The target was an autotransporter protein from Oscillatoriophycideae, or possibly a single domain of it. Its binding site was formed by the N-terminal loop, several helices and neighbouring loops, and combined hydrophobic patches with a number of arginines.

Target sequence: MVSNLFDLGKVPLVQGTGREAALNHFTTEHRDLLFTRINHLQTTFGSQVKIMTLDFWDSFNQLQANPARFGFSNVTEPCLVTNPVVSVCSDPDSYFFWDQLHPSTAGQRAIAAVAQSSLQSTPEPATGGAIFFVSALAFIGRMIRKNP

Starting minibinder, 69 residues: VTLEEFVDFHIEVQARLQNGETVTKKEIKEFVGDDIDLDLDGYPEEFDEEDLKSGALLQVEQEIALKLA

Modelled complex:
Amino acid sequence: MVSNLFDLGKVPLVQGTGREAALNHFTTEHRDLLFTRINHLQTTFGSQVKIMTLDFWDSFNQLQANPARFGFSNVTEPCLVTNPVVSVCSDPDSYFFWDQLHPSTAGQRAIAAVAQSSLQSTPEPATGGAIFFVSALAFIGRMIRKNP
Amino acid sequence: VTLEEFVDFHIEVQARLQNGETVTKKEIKEFVGDDIDLDLDGYPEEFDEEDLKSGALLQVEQEIALKLA
């Protein structure tokens, strides 16, 4: 399975800096290119391999749009604030972000759960293909970087 | 480092960790080069599949993206 990145334009560190659109664009382009690369690899391997993707970019934006549905009271602000006074929010488990960049443990678990639900709508075949699939993908990744 | 190179690295590392291999801090620093100063002191010397599952690798990749963008 291969994941992408969060929409970094929406992390607390970036808010109010003027970099919001640039980081949204960068992580969107990264997402689009990653899907293009995976589709190309999938075509190269044919039907013997299924490459599964975890769309953390989309899962993060779903959480941002509907926080309470995923158990969060705050998905935009950090629980830990260090400037100018150190403070911790009253309910860390209801905050998606621990600090200005990093998700809390609850936040990381929620992203993984949402992304895995997307995979369950397209389940893998019950074959040994998962082991072959990971080995083949690692080999191809090395070949791309070494440039034939 | 181009966006294409970063995406290809991101795919490779995830595939290797899921295949039971490890990726070192040294490999990551060599990939990003001298132009990007990553502080990896809080991370293990080698990343394995558990570091992928916990989100530790994702955190490193997002720090790279913040510096590249």

The binder met this site mainly through helices 1 and 4. All structures and outcomes were computed, with each mutation's effect inferred from a predicted interface rather than measured.

## Step 1: Position 15

A15→L gave a predicted gain over the starting design. In helix 1, alanine had rested against target L137 and A138. Leucine kept L137 and reached target V2, suggesting that its longer side chain bridged two hydrophobic parts of the site. The mutation was carried forward.

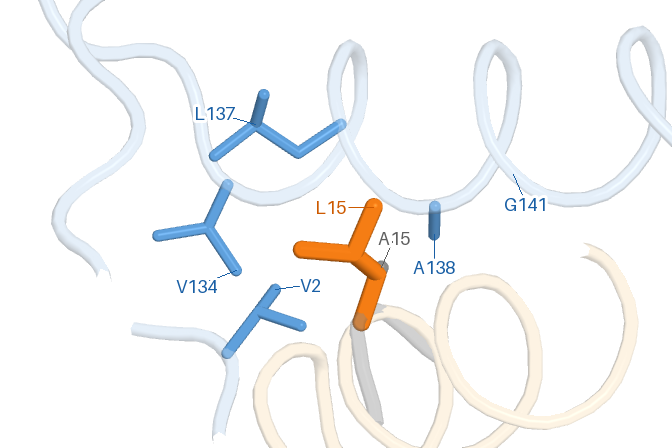
A15→L, with the old side chain in gray, the new one in orange, and target residues including V2, L137 and A138 in blue. Dashes in these pictures mark polar contacts in a single prediction; the text counts only contacts that most of the models share.

## Step 2: Positions 15, 19 and 54

L15→M/N19→T/S54→P produced a predicted loss against the best design so far. Methionine reached target I51 and G141, and the proline in helix 3 met target F56, Q108 and A112. Threonine, however, lacked the asparagine's hydrogen bonds to target S135. Those bonds or proline's backbone constraints may have mattered, but no mutation was isolated.

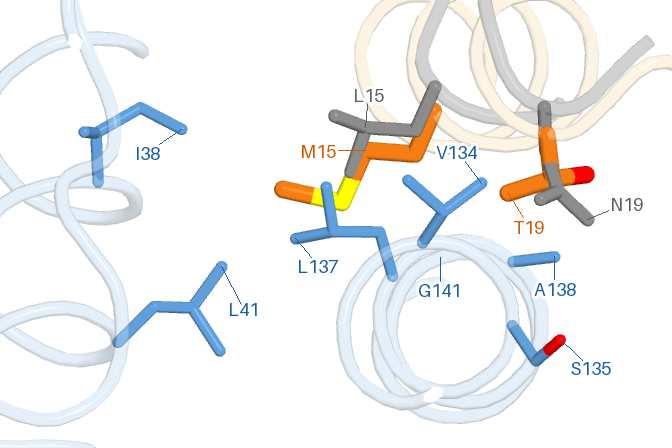
L15→M and N19→T near target V134, S135, L137 and G141.

## Step 3: Positions 19 and 66

N19→A/L66→I left the prediction essentially unchanged and was not kept. Alanine gave up the hydrogen bonds to target S135, while isoleucine in helix 4 lost target L8 and L23. Binder L15 picked up target I140 and G141, which may have compensated.

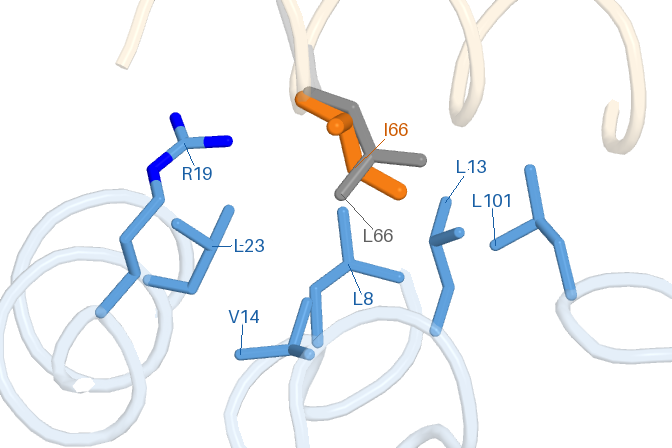
L66→I among target L8, R19, L23 and L101.

## Step 4: Positions 8, 16 and 68

A large predicted loss followed D8→N/R16→N/L68→S. In helix 1, the salt bridge from position 8 to target R37 became a hydrogen bond, and position 16 no longer touched target R142. Serine still met target F26, but offered that ring little nonpolar surface. Any of the three could have contributed.

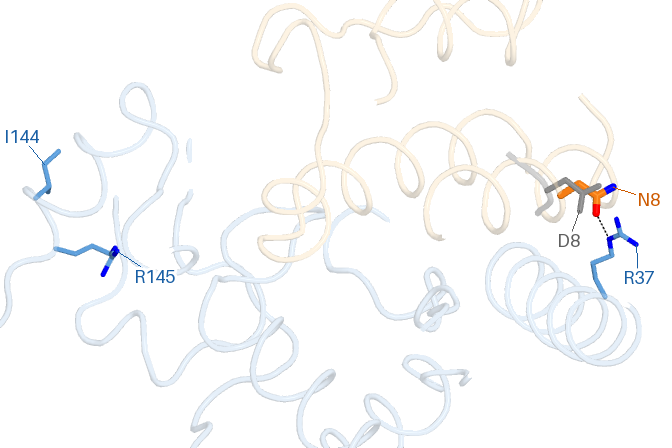
D8→N beside target R37, I144 and R145.

## Step 5: Positions 6, 12 and 19

F6→M/E12→Q/N19→D, all in helix 1, brought a predicted loss. Methionine kept target F26 and H30 but lost L5, and neither the glutamine nor the aspartate held a consistent contact. Removing the salt bridge between binder E12 and target R145 was one plausible cost.

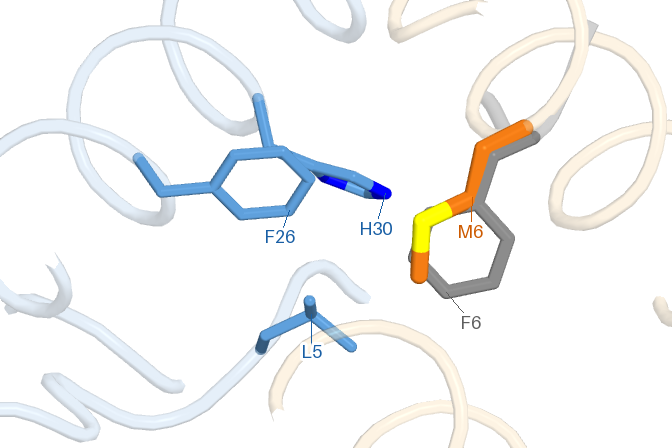
F6→M with target L5, F26 and H30.

## Step 6: Position 15

With L15→W, the result was a predicted loss. Leucine had nestled against target V2 and L137, whereas tryptophan only grazed target F45 and V49. The binder shifted, and its E12 lost the salt bridge to target R145. The indole was probably too bulky for this space.

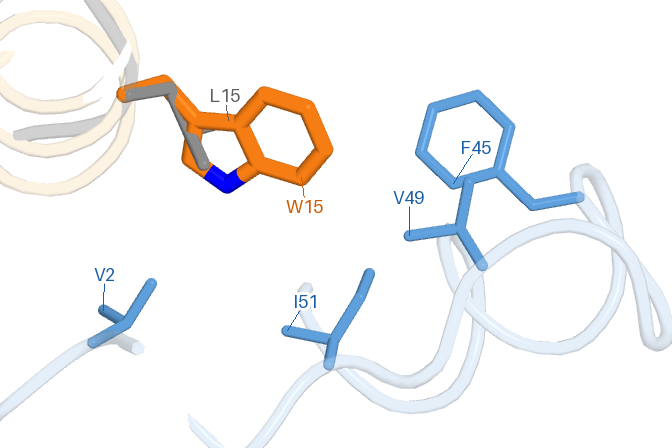
L15→W near target V2, F45 and V49, with the old binder overlaid on the new pose.

## Step 7: Position 10

H10→L made no appreciable difference to the prediction and was set aside. This helix 1 histidine had touched target H30 and hydrogen-bonded to the backbone of target S3. Leucine merely brushed target L5 and H30, so that bond appeared dispensable here.

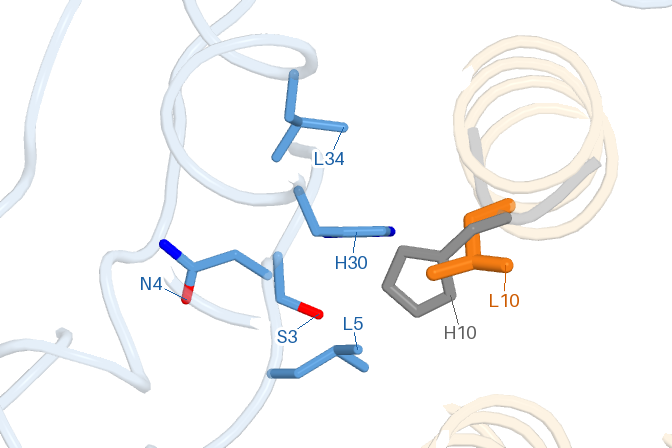
H10→L alongside target S3, L5 and H30.

## Step 8: Positions 4, 6 and 65

E4→I/F6→M/A65→V led to a predicted loss. Position 4 still touched target L33, and valine in helix 4 added target L8. Methionine, though, retained almost none of the phenylalanine's packing, and binder L68 also left target F26. Thinner coverage of that ring may have contributed.

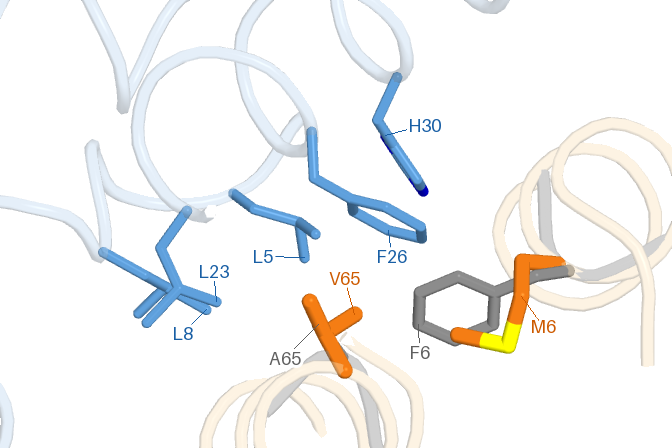
A65→V and F6→M around target L8, F26 and H30.

## Step 9: Positions 18, 61 and 66

Q18→S/E61→L/L66→I yielded a predicted gain, and all three mutations were retained. Serine preserved the hydrogen bond to the backbone of target M1. Position 61 still only skimmed target L5, and isoleucine again lost target L8 and L23. These local contacts did not explain the gain. Binder H10 acquired contacts with target N4 and L5 and a hydrogen bond to H30, so helix 1 may have settled more closely.

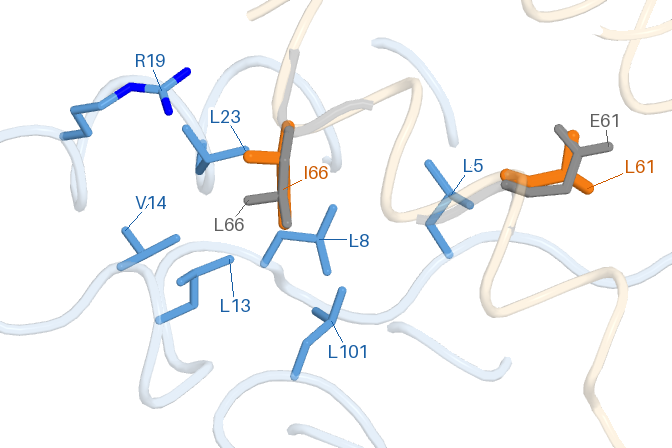
L66→I and E61→L near target L5, L8, R19 and L101.

## Step 10: Position 11

I11→D caused a large predicted loss. From the middle of helix 1, isoleucine had lain against target L34, R37 and I38. Aspartate stayed beside the two hydrophobic residues and formed no salt bridge with the arginine. The likely penalty was taking a charge out of water without giving it a partner.

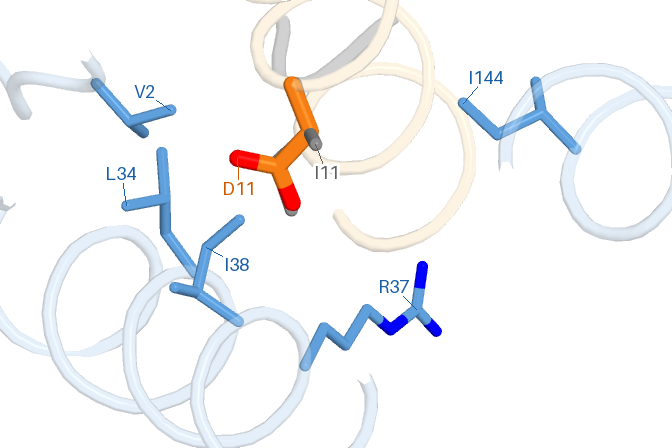
I11→D among target L34, R37 and I38.

## Step 11: Position 16

For R16→Q, the predicted loss was large. Arginine had lain against target A138 and R142 despite the like charge, while glutamine scarcely reached either. Binder F9 and E12 also lost packing with target R145 and R142, respectively. Arginine's reach and flat guanidinium group may have been worth more than any repulsion cost.

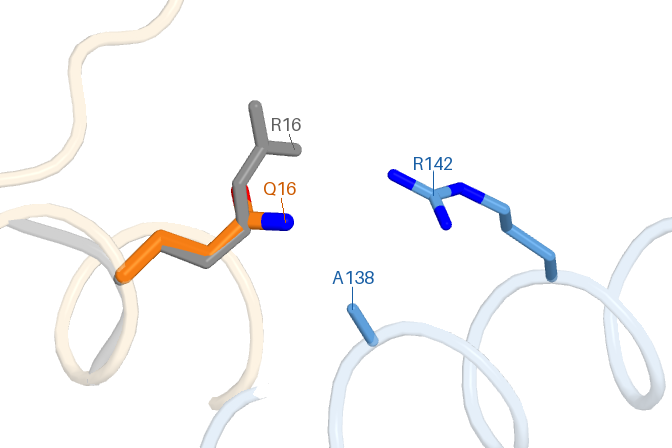
R16→Q beside target A138 and R142, with the old binder overlaid on the new pose.

## Step 12: Positions 3 and 6

L3→H/F6→W, near the start of helix 1, came out as a predicted loss. Histidine added a hydrogen bond to target E29, but tryptophan made only glancing contact with target F26 and H30. Hydrogen bonds to the backbone of target M1 and S3 also disappeared, suggesting a poorer fit along the helix.

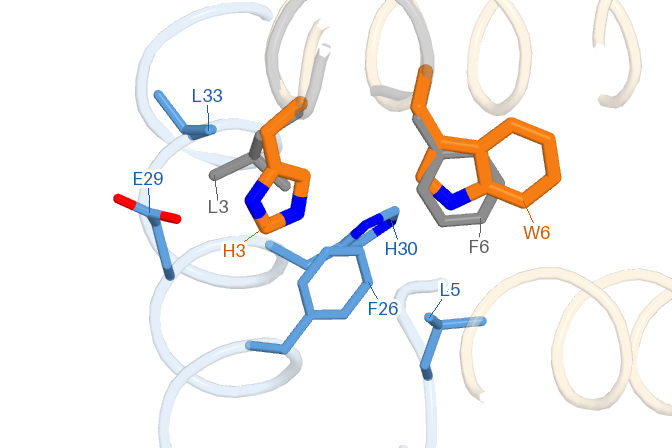
L3→H and F6→W facing target F26, E29, H30 and L33.

## Step 13: Position 15

A predicted loss accompanied L15→F. Phenylalanine kept target V2 and exchanged L137 for L41, I51 and I140, while binder F9 and E12 lost packing against target R145 and R142. As with tryptophan, accommodating a ring seemed to disturb the neighbouring interface.

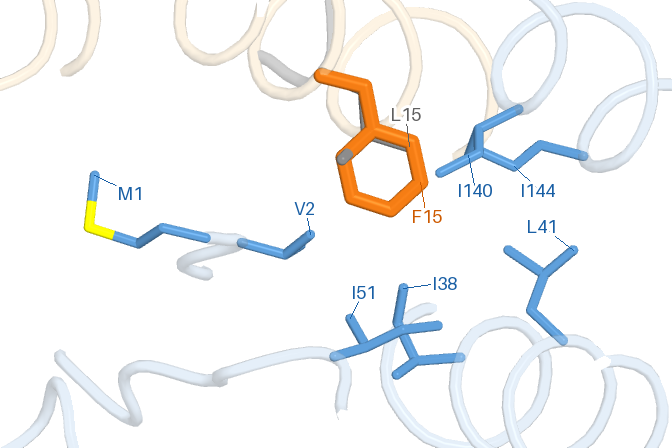
L15→F among target V2, L41, I51 and I140.

## Step 14: Positions 3 and 21

L3→K/E21→R resulted in a predicted loss. Lysine formed a salt bridge with target E29 but left H30. The charge reversal at loop position 21 removed a bridge to target R142, and binder E12 lost its own to target R145. The new ion pair apparently could not offset these changes.

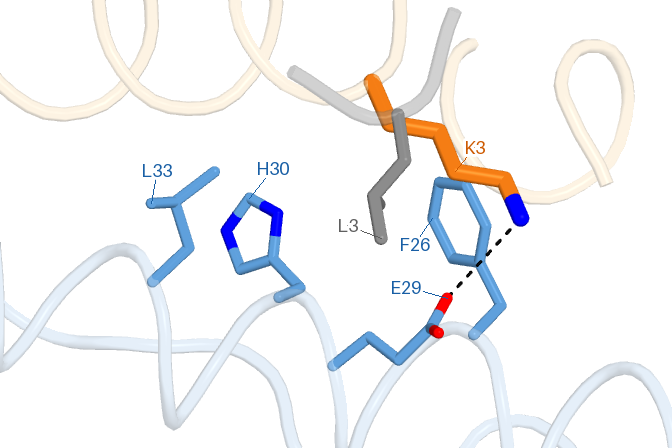
L3→K next to target F26, E29 and H30.

## Step 15: Positions 16 and 59

The outcome of R16→K/Q59→P was a predicted loss. Lysine kept the positive charge but not the contacts with target A138 and R142, hinting that arginine's shape mattered. Proline still touched target H102, yet could have strained helix 4, so the cause remained unresolved.

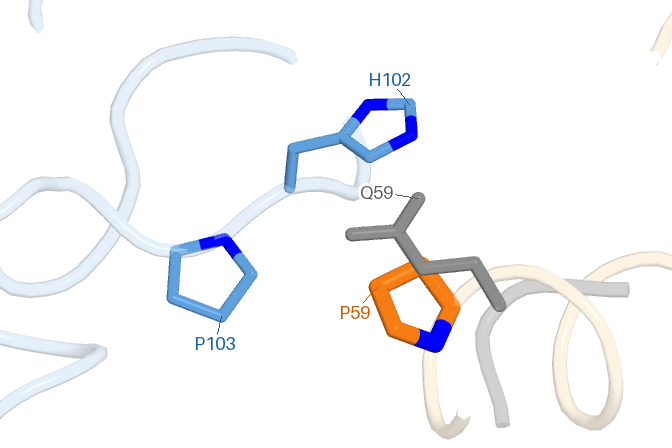
Q59→P beside target H102 and P103.

## Step 16: Positions 10 and 15

H10→N/L15→F gave a predicted loss. Asparagine lacked the histidine's hydrogen bonds to target S3 and H30. Phenylalanine again left target L137 for L41 and I51, and the same packing against the target arginines vanished as in step 13. The ring was therefore a likely contributor.

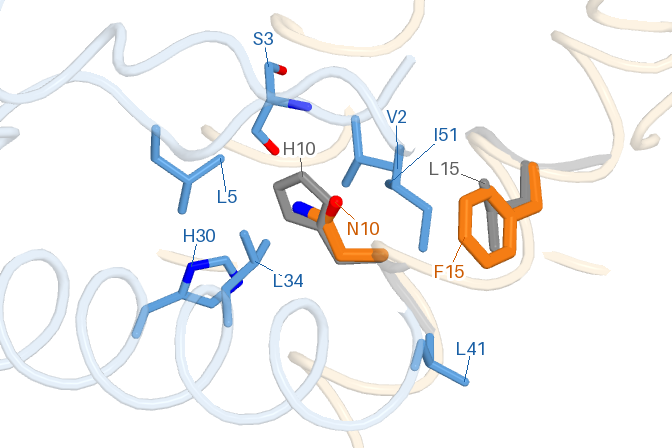
L15→F and H10→N near target V2, H30, L41 and I51, with the old binder overlaid on the new pose.

## Step 17: Positions 14 and 19

Q14→M/N19→A brought a predicted gain and became the best design so far. Methionine traded hydrogen bonds to target S3 for packing against it, while keeping V2. Alanine retained target V134 and A138 but lost S135. Nonpolar side chains may have suited these largely hydrophobic neighbours of helix 1, although neither mutation was tested alone.

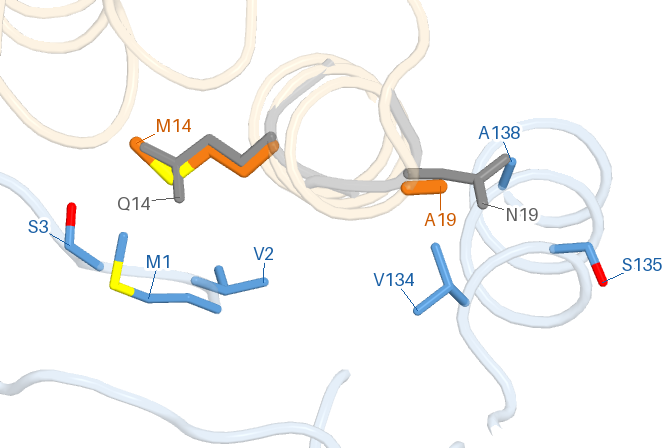
Q14→M and N19→A with target V2, S3, V134 and A138.

## Step 18: Positions 6, 19 and 59

After F6→D/A19→E/Q59→L, the prediction stayed about level, and the mutations were not adopted. Aspartate replaced aromatic packing with a hydrogen bond to target H30. Glutamate reached target L137 and the backbone of S135, while leucine added target P103. Opposing effects may have cancelled, but a ring at binder position 6 was evidently not essential in this combination.

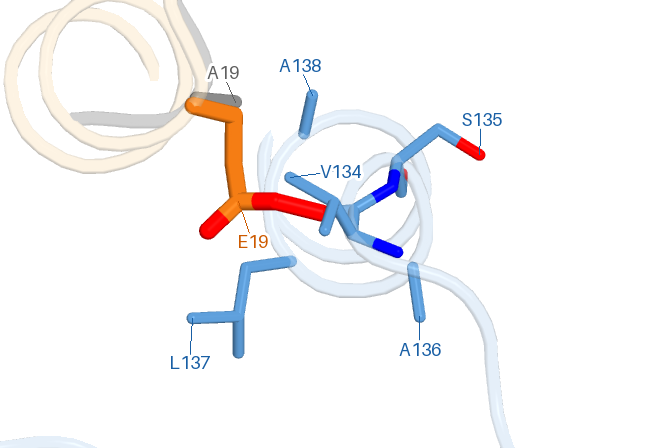
A19→E near target V134, S135, L137 and A138.

## Step 19: Position 12

E12→D produced a predicted loss. Glutamate had spanned target G141, R142 and R145, forming a salt bridge with the last. Aspartate, one methylene shorter, only grazed target G141. Since the charge was unchanged, reach was probably the deciding property.

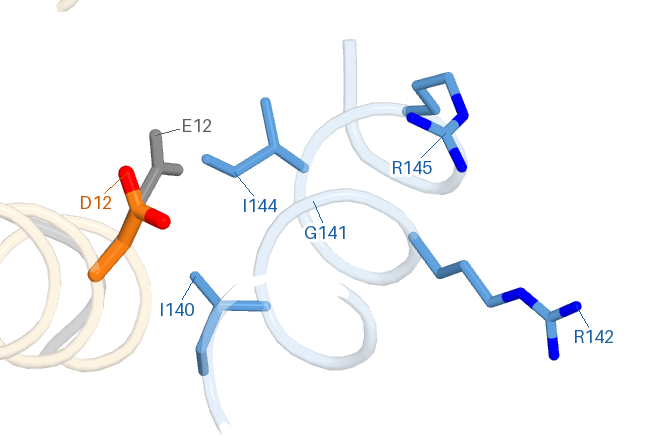
E12→D beside target G141, R142 and R145.

## The resulting design

The best design overall carried Q14→M/A15→L/Q18→S/N19→A/E61→L/L66→I. It showed a large predicted gain over the start, with a confidently modelled interface.

Final sequence: VTLEEFVDFHIEVMLRLSAGETVTKKEIKEFVGDDIDLDLDGYPEEFDEEDLKSGALLQVLQEIAIKLA

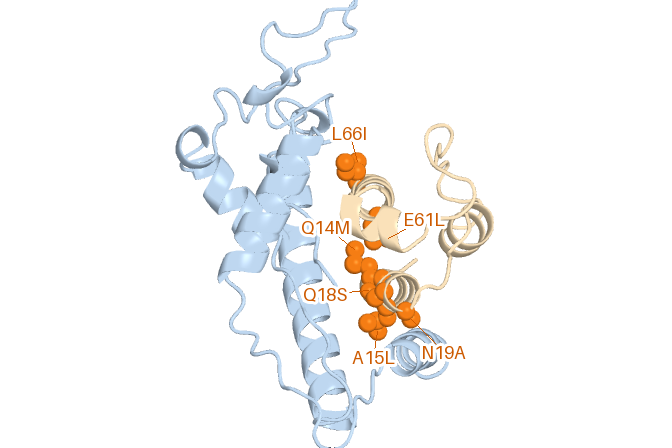
The whole final complex, with the target in pale blue, the binder in pale orange and the side chains that differ from the start as orange spheres.

The predictions favored a hydrophobic centre on binder helix 1, with I11 against target L34 and I38, and L15 between target V2 and L137. Leucine outperformed both alanine and the larger aromatics tried at position 15. Binder M14 and A19 were favored as a pair, while position 10 tolerated leucine.

Beside that centre, the predictions favored side chains that reached the target's arginines. Binder position 12 needed glutamate's length to meet target R145, and position 16 did best with arginine against target R142. Binder D8 and E21 formed salt bridges with target R37 and R142, though their individual value was not isolated. Helix 4 supplied the other main surface, with binder L58 and Q62 on target L5 and F6, binder I66 on target L101, and binder A65 and L68 on target F26.

The changes to avoid, according to the predictions, were an acidic residue at binder position 11, an aromatic ring at 15, and shorter side chains at 12 or 16. New contacts were generally a poor trade when they came with a looser fit against target R142 and R145.